Engineer: How does the starting design, a 75-residue minibinder, sit on nucleoside 2-deoxyribosyltransferase from Actinomycetes?

The target sequence is: MTIYAVSGHQEAPQSVWSLLAARLPAILGGPPFVGASSLAAGADQKFAEEVLGLGGRLHVILPCSNYESSFEQETDLLQFRALLSRASEVETLDFAEPTEDAYLAAGKRVVDLCDVLVAVWDGLPAQGKGGTADAVAYAHSLSKPVTVIWPPGVRR

The starting binder is: SEEIRAQIRSLKRQYAHTERSYKALYKYMMEAIEMGGGDQLAMARQLQQDLPAIARALASIKAQIKQKKRELAAS

The predicted pose of the binder on its target:
């Protein structure tokens, strides 16, 4: 059973989400497959929605025990809870708070689990620790394939 | 019984979702073609190559629904 991980931006123009939805059915194929996500706002949640909608199983990696405090928008928190309730497996990493170190560890953990990383990423360097650039670099260090999804000419 | 009916409902939701993805892909592809830039056309070619996989997924889900309906009728 193939495991696909996601890493990606939390904020992006709608065209990014549209392209993700357009590309994932062919990338993931038909069931059985697993999608691994931390369910952060943006790419993580959009990916999880597609995994479930396409009939895959969802594995959730929570960066820390107080992860819910990281959601700035109530709609993102509500969607997080809805998606989490549909997960087949949930792992919580050994961090208390949503710090950059916790995010970095979660990014590495989803890459460790996966056969393929799906990166919703404009290709630009990280603006902090634990972002998509870090996950992509880690996947490359493990010689794992990375599929980058970003519309041509679109800014973050 | 109820388990088989729940599986059919789930497969129907999966079919509807996959069909929406097909339509979204087609729309995105046509918009990229209309824009006509080199990178846009390369993206459109990738999306065109993706269409058969999605069509196969739709056919597979429909076949699974038919099989589950046969199982329900036999139960």
């Amino acid at each position: 059973m193939t495991i696909y991980a996601v890493s990606g931006h939390q904020e992006a123009p709608q065209s990014v989400w549209s392209l993700l939805a357009a590309r994932l059915p062919a990338i993931l194929g038909g069931p059985p497959f697993v999608g691994a996500s931390s369910l952060a706002a943006g790419a993580d949640q959009k990916f999880a929605e597609e995994v479930l909608g396409l009939g895959g199983r969802l594995h959730v990696i929570l960066p820390c025990s107080n992860y819910e405090s990281s959601f700035e928008q109530e709609t993102d928190l509500l969607q997080f809870r809805a998606l989490l309730s549909r997960a087949s497996e949930v792992e919580t990493l050994d961090f208390a708070e949503p710090t950059e170190d916790a995010y970095l560890a979660a990014g590495k953990r989803v890459v460790d689990l996966c056969d393929v990383l799906v990166a919703v990423w404009d290709g630009l360097p990280a603006q902090g620790k634990g972002g998509t650039a870090d996950a992509v670099a880690y996947a490359h260090s493990l010689s794992k394939p990375v599929t980058v999804i970003w519309p041509p000419g679109v800014r973050r | 019984s109820e388990e088989i009916r729940a599986q059919i409902r789930s497969l129907k939701r999966q079919y509807a979702h996959t069909e929406r993805s097909y339509k979204a892909l087609y729309k995105y592809m046509m918009e990229a073609i209309e824009m006509g830039g080199g990178d846009q056309l390369a993206m459109a070619r990738q999306l065109q190559q993706d269409l058969p996989a999605i069509a196969r997924a739709l056919a597979s889900i429909k076949a699974q629904i038919k099989q589950k309906k046969r199982e329900l009728a036999a139960s």

Analyst: All the structures and binding effects here come from computation, not measurement. Two binder helices lie against target helices and nearby loops. On helix 1, Q14 rests on target L54 and G55 and hydrogen-bonds to the L54 backbone. H17 hydrogen-bonds to target E50 and touches G53 and L54. Further along, L25 meets target A22, and Y28 covers target S18 and L19.

On helix 2, D39, Q40 and M43 gather around target P152, with M43 also reaching L19. Q46 and L47 lie against target R23, which forms a salt bridge with binder D50. D50 and A53 touch target A26, and I54 meets target P25.

Engineer: What would you expect from the substitution Q46→Y in the binder?

Analyst: Expect much weaker binding, likely. The tyrosine lies against target R23 as the glutamine does, but contacts shift elsewhere. Binder Q14 loses its hydrogen bond, Y28 leaves target S18, and Q40 leaves target P152. Binder S21 gains a hydrogen bond to the target A21 backbone and a contact with P25, while binder R45 comes close to the similarly charged R23. The bulky ring may unsettle the fit.

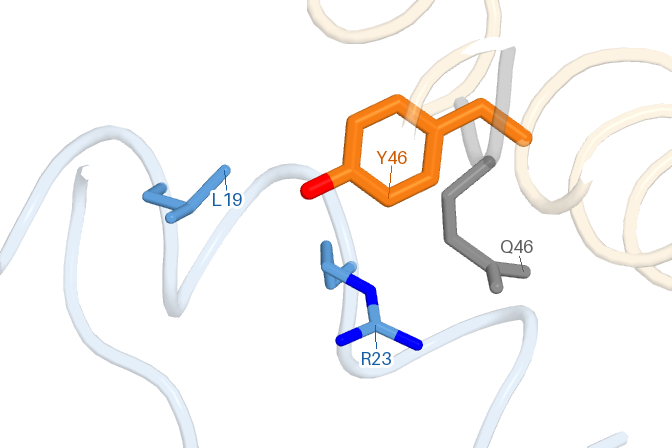
Q46→Y beside target L19 and R23, with the old side chain gray, the new one orange and target residues blue. In every panel, a dashed line is a polar contact in that particular model; the text goes by what most predictions agree on, which may be fewer bonds.

Engineer: Tell me plainly whether S21→M with Y28→S helps or harms binding.

Analyst: It harms predicted binding greatly. In the running best, binder S21 only grazes target A21, P25 and E50, while Y28 covers target S18 and L19. The variant has no reliable pose, so its contacts cannot explain the loss.

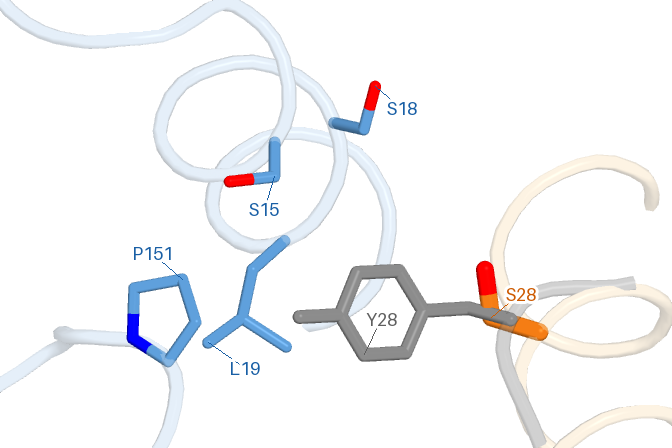
Y28→S laid onto the earlier pose, near target S15, S18, L19 and P151.

Engineer: Does a variant with Q14→D, Y28→F and A53→V retain less affinity than the running best?

Analyst: Yes, it is predicted to retain far less. These substitutions alter the residues facing target L54, L19 and A26, adding a negative charge, removing a hydroxyl and introducing a branched side chain. The binder can no longer be placed with confidence, and no single substitution can be blamed.

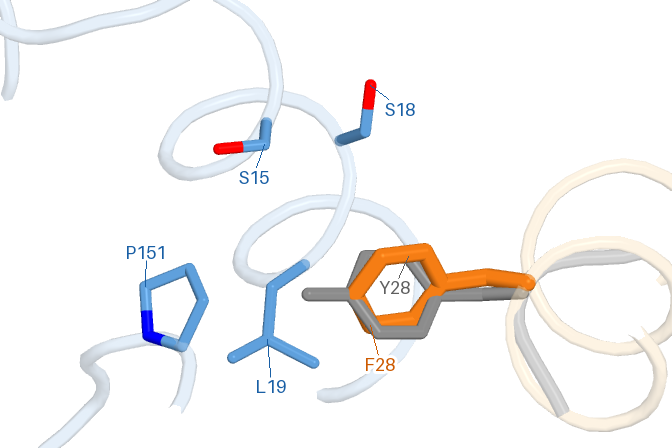
Y28→F laid onto the earlier pose, near target S15, S18, L19 and P151.

Engineer: Label H17→T, S21→L and I54→F together as gain, loss or neutral.

Analyst: A large predicted loss. The binder sits differently, and none of the new residues keeps a steady hold on the target. The hydrogen bond to target E50 is gone, as is the isoleucine's contact with P25. Leucine and phenylalanine may be too large for the original arrangement, though this trial cannot separate the causes.

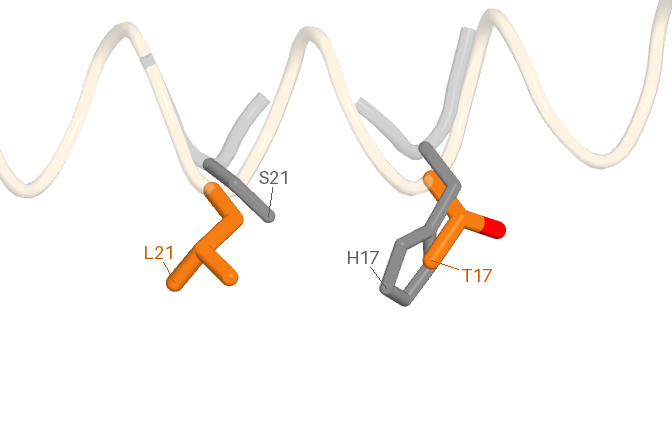
H17→T and S21→L, with the earlier binder laid onto the variant's pose.

Engineer: Were the binder to carry A57→L, how would it fare?

Analyst: Likely better, by the prediction, and this becomes the running best. The alanine on helix 2 has no lasting target contact, whereas leucine reaches G29 in a target loop. Glycine leaves its backbone accessible, so a longer nonpolar side chain can plausibly settle against it. That seems to outweigh the loss of binder Q14's hydrogen bond.

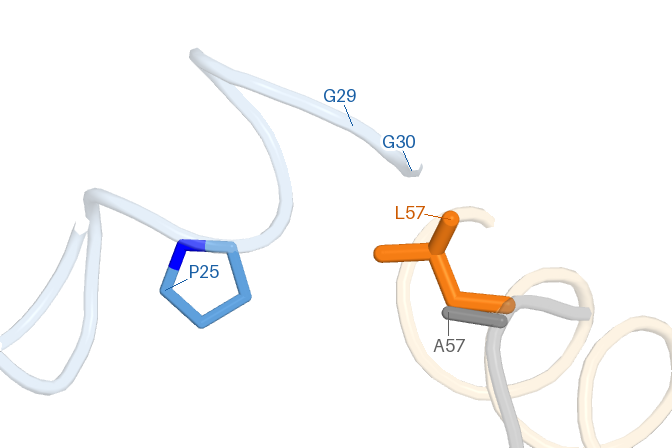
A57→L beside target P25, G29 and G30.

Engineer: What would you expect from adding D39→E and M43→Q?

Analyst: Expect weaker binding, likely. Both new residues still touch target P152, and Q43 still meets target L19, but binder Q40 loses its packing against P152. A polar amide may suit this leucine and proline surface less well than methionine does.

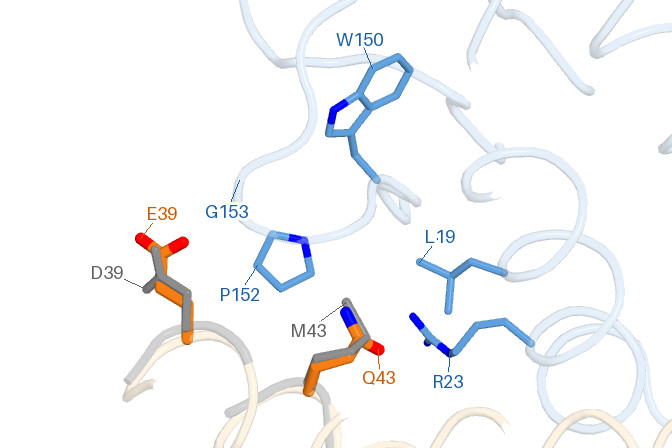
M43→Q and D39→E near target L19, R23, W150, P152 and G153.

Engineer: Does D39→E alone help or harm?

Analyst: Neither, really, in the prediction. Glutamate keeps the charge and the contact with target P152, so the extra length seems tolerated. That points to M43→Q as the liability in the previous trial, at least alongside E39. The running best keeps D39.

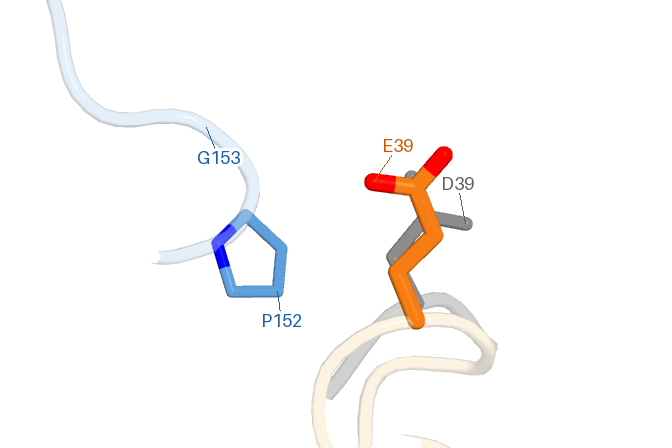
D39→E beside target P152 and G153.

Engineer: Does the Q14→R variant retain less affinity than the running best?

Analyst: No, its predicted affinity is about the same. Arginine keeps the contacts with target L54 and G55 and extends to P31. The added contact brings no evident benefit, so Q14 stays.

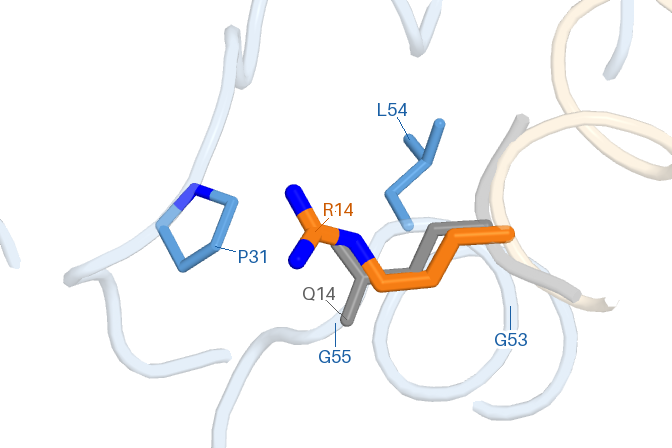
Q14→R near target P31, G53, L54 and G55.

Engineer: Is Q14→H a gain, a loss or neutral?

Analyst: A predicted loss. Histidine touches target L54 and G55 just as glutamine does, so the contacts do not explain it. Since glutamine and arginine both serve, this site may prefer a flexible chain to a rigid ring.

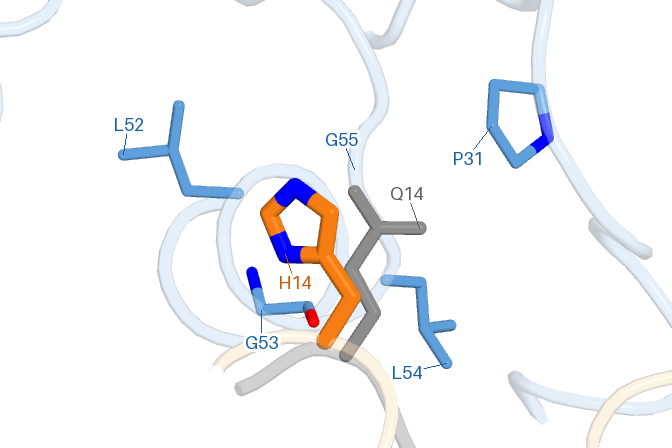
Q14→H near target P31, L52, G53, L54 and G55.

Engineer: How would the binder fare with Q40→G?

Analyst: It is predicted to fare worse. In the running best, Q40 rests on target P152 and also hydrogen-bonds to its backbone. Glycine does neither and may loosen helix 2 as well. A new hydrogen bond from binder Y28 to target S18 does not make up the difference.

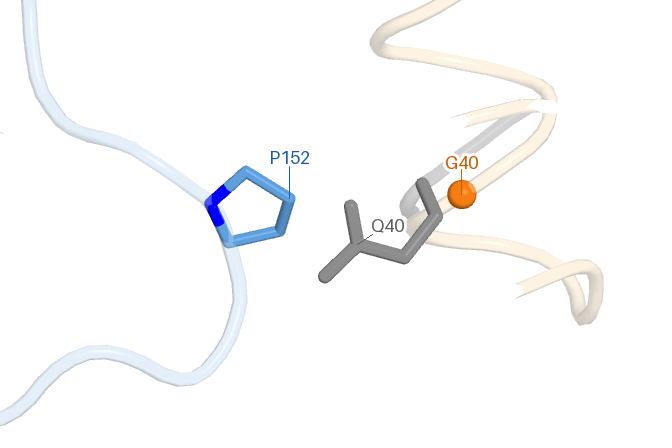
Q40→G beside target P152.

Engineer: What would you expect from S21→F, L25→K and I54→V?

Analyst: Expect far weaker binding, probably. In the running best, binder S21 and I54 meet target P25, and L25 meets target A22. The variant adopts another pose, with none of these positions in steady contact. A large ring or a charge could disrupt this close, nonpolar patch, but their effects are not isolated.

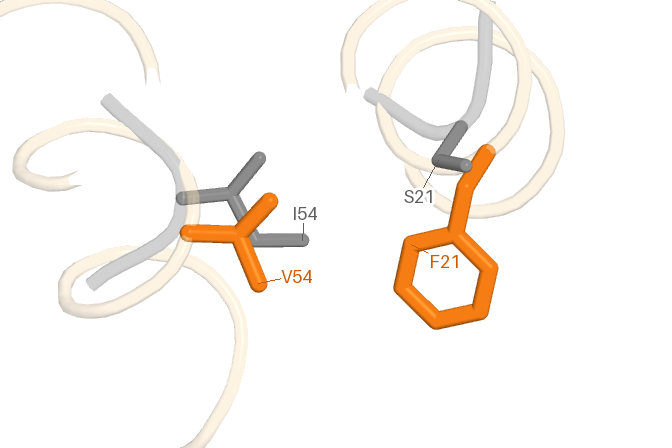
I54→V and S21→F, with the earlier binder laid onto the variant's pose.

Engineer: Tell me plainly whether D50→I with A53→W helps or harms.

Analyst: It harms modelled binding severely. Binder D50 pairs with target R23 and touches A26, which A53 just brushes. The variant repositions, and neither new residue engages the target steadily. Isoleucine cannot form the salt bridge, and tryptophan may not fit where alanine does.

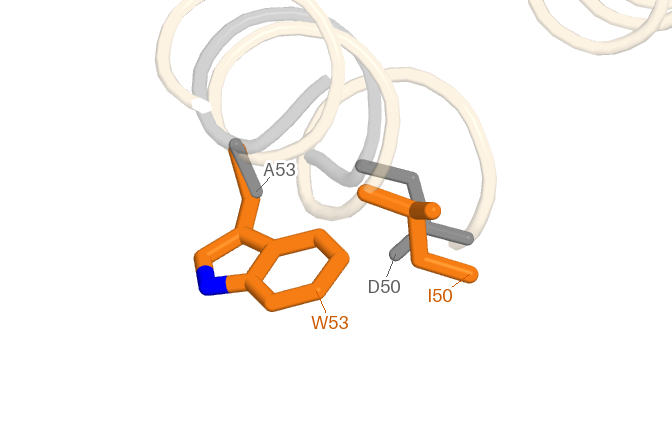
D50→I and A53→W, with the earlier binder laid onto the variant's pose.

Engineer: Does Q14→R with D50→E retain less affinity than the running best?

Analyst: Yes, far less is predicted. There is no trustworthy pose from which to read contacts. Because Q14→R alone is neutral, suspicion falls on D50→E or the combination. The salt bridge to target R23 may depend on aspartate's shorter reach as well as its charge.

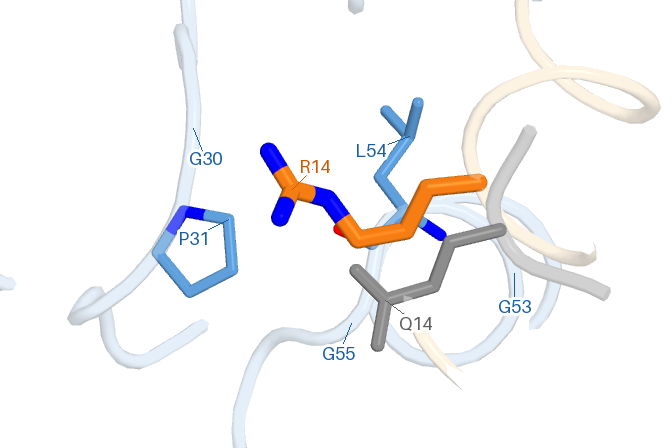
Q14→R near target G30, P31, G53, L54 and G55.

Engineer: Label Q40→I as gain, loss or neutral.

Analyst: A computed loss. Isoleucine still touches target P152, but its side chain cannot make glutamine's hydrogen bond. Its branched shape may offer too little packing in exchange.

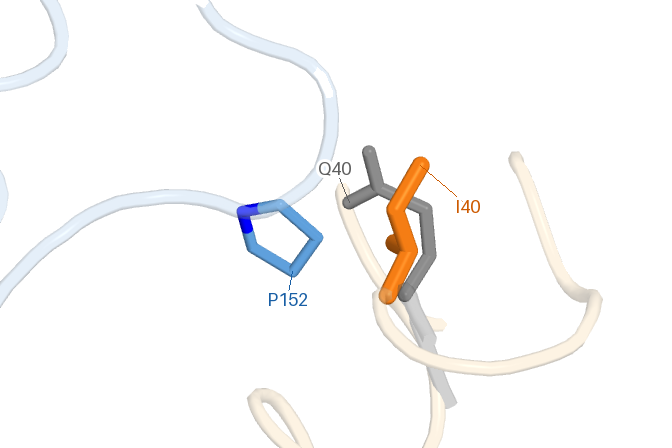
Q40→I beside target P152.

Engineer: Were the binder to carry Y28→L and Q40→W, how would it fare?

Analyst: Better, the prediction says, and both substitutions enter the running best. Leucine keeps the contact with target L19 while giving up S18. Tryptophan lies against target P152 without the hydrogen bond, and binder M43 now reaches P151. That bond is therefore dispensable here, perhaps because an aromatic face packs well on proline, though either substitution could supply the gain.

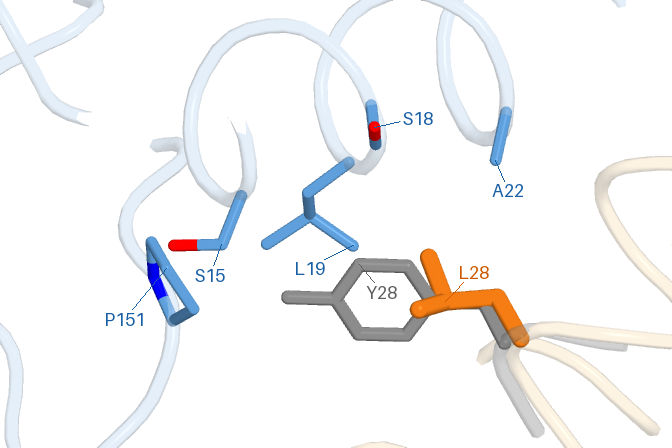
Y28→L near target S15, S18, L19, A22 and P151.

Engineer: What would you expect from H17→Q with S21→G?

Analyst: Expect weaker binding, likely. Glutamine preserves the hydrogen bond to target E50 and the contacts with G53 and L54. Binder position 21 only skims the target either way, and L57 gains a contact with target G30. The contacts offer no clear reason, although glycine may destabilize helix 1.

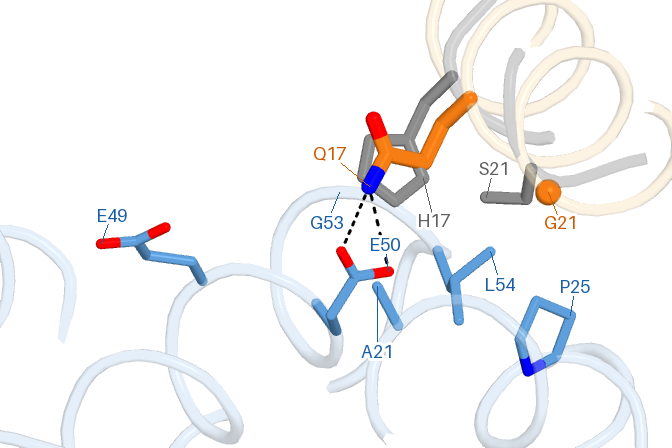
H17→Q and S21→G near target A21, P25, E49, E50, G53 and L54.

Engineer: Do A24→L, L25→A and W40→H together help or harm?

Analyst: They help predicted binding, and all are kept. Binder A24 has no steady contact, but L24 spans target S18, A21 and A22. The smaller A25 still touches target A22, and H40 stays on P152. Binder Q14 regains its hydrogen bond, H17 packs against target E50, and T18 meets target L54, while M43 leaves P151. Moving the leucine along helix 1 may seat it better, but the credit belongs to the set.

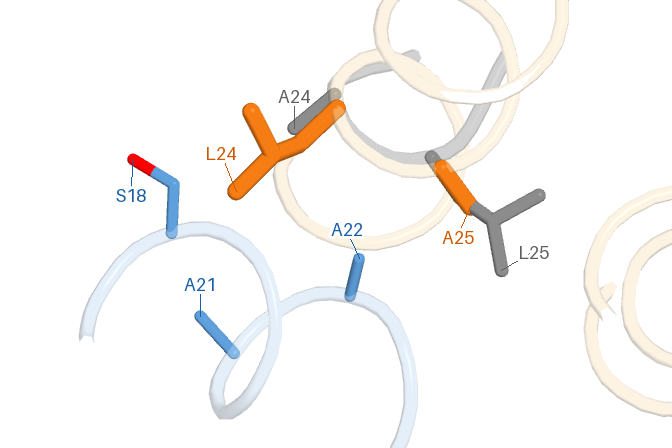
A24→L and L25→A beside target S18, A21 and A22.

Engineer: Which design is best overall?

Analyst: That one, which carries A24→L, L25→A, Y28→L, Q40→H and A57→L relative to the start. It is predicted to bind far better than the starting design, with a confidently modelled interface.

Its sequence is: SEEIRAQIRSLKRQYAHTERSYKLAYKLMMEAIEMGGGDHLAMARQLQQDLPAIARLLASIKAQIKQKKRELAAS

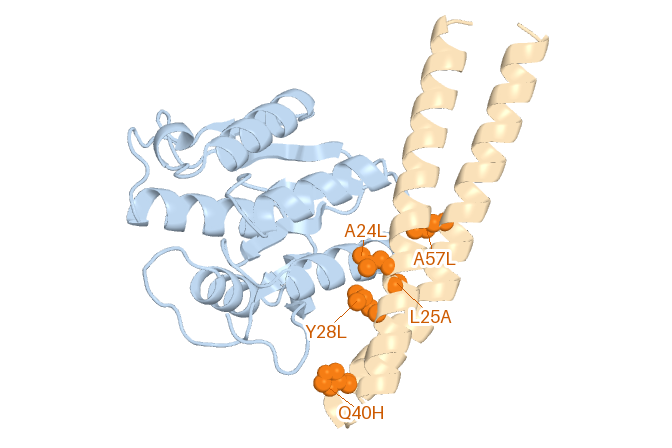
The whole final complex, with the target pale blue, the binder pale orange and side chains that differ from the start as orange spheres.

Engineer: What does this target want from a binder?

Analyst: The predictions favor medium-sized nonpolar side chains along the target's helical surface. Binder L24 and L28, with a small A25, cover target S18, L19, A21 and A22. Binder I54 and L57 cover target P25, with L57 reaching G29. Only the gain from L57 is shown in isolation.

Around target P152, they favor methionine at binder position 43 and accept either acid at 39. Tryptophan and histidine at 40 both appear in improved combinations, whereas glycine and isoleucine fall short of glutamine. The favored polar contacts are binder D50 to target R23, supported by Q46 and L47, and binder H17 to target E50. Binder position 14 accepts glutamine or arginine beside target L54.

The predictions disfavor tyrosine at binder position 46 and histidine at 14. Every variant that replaces binder S21, D50, A53 or I54 also fares worse, so those are best kept, although none is changed on its own.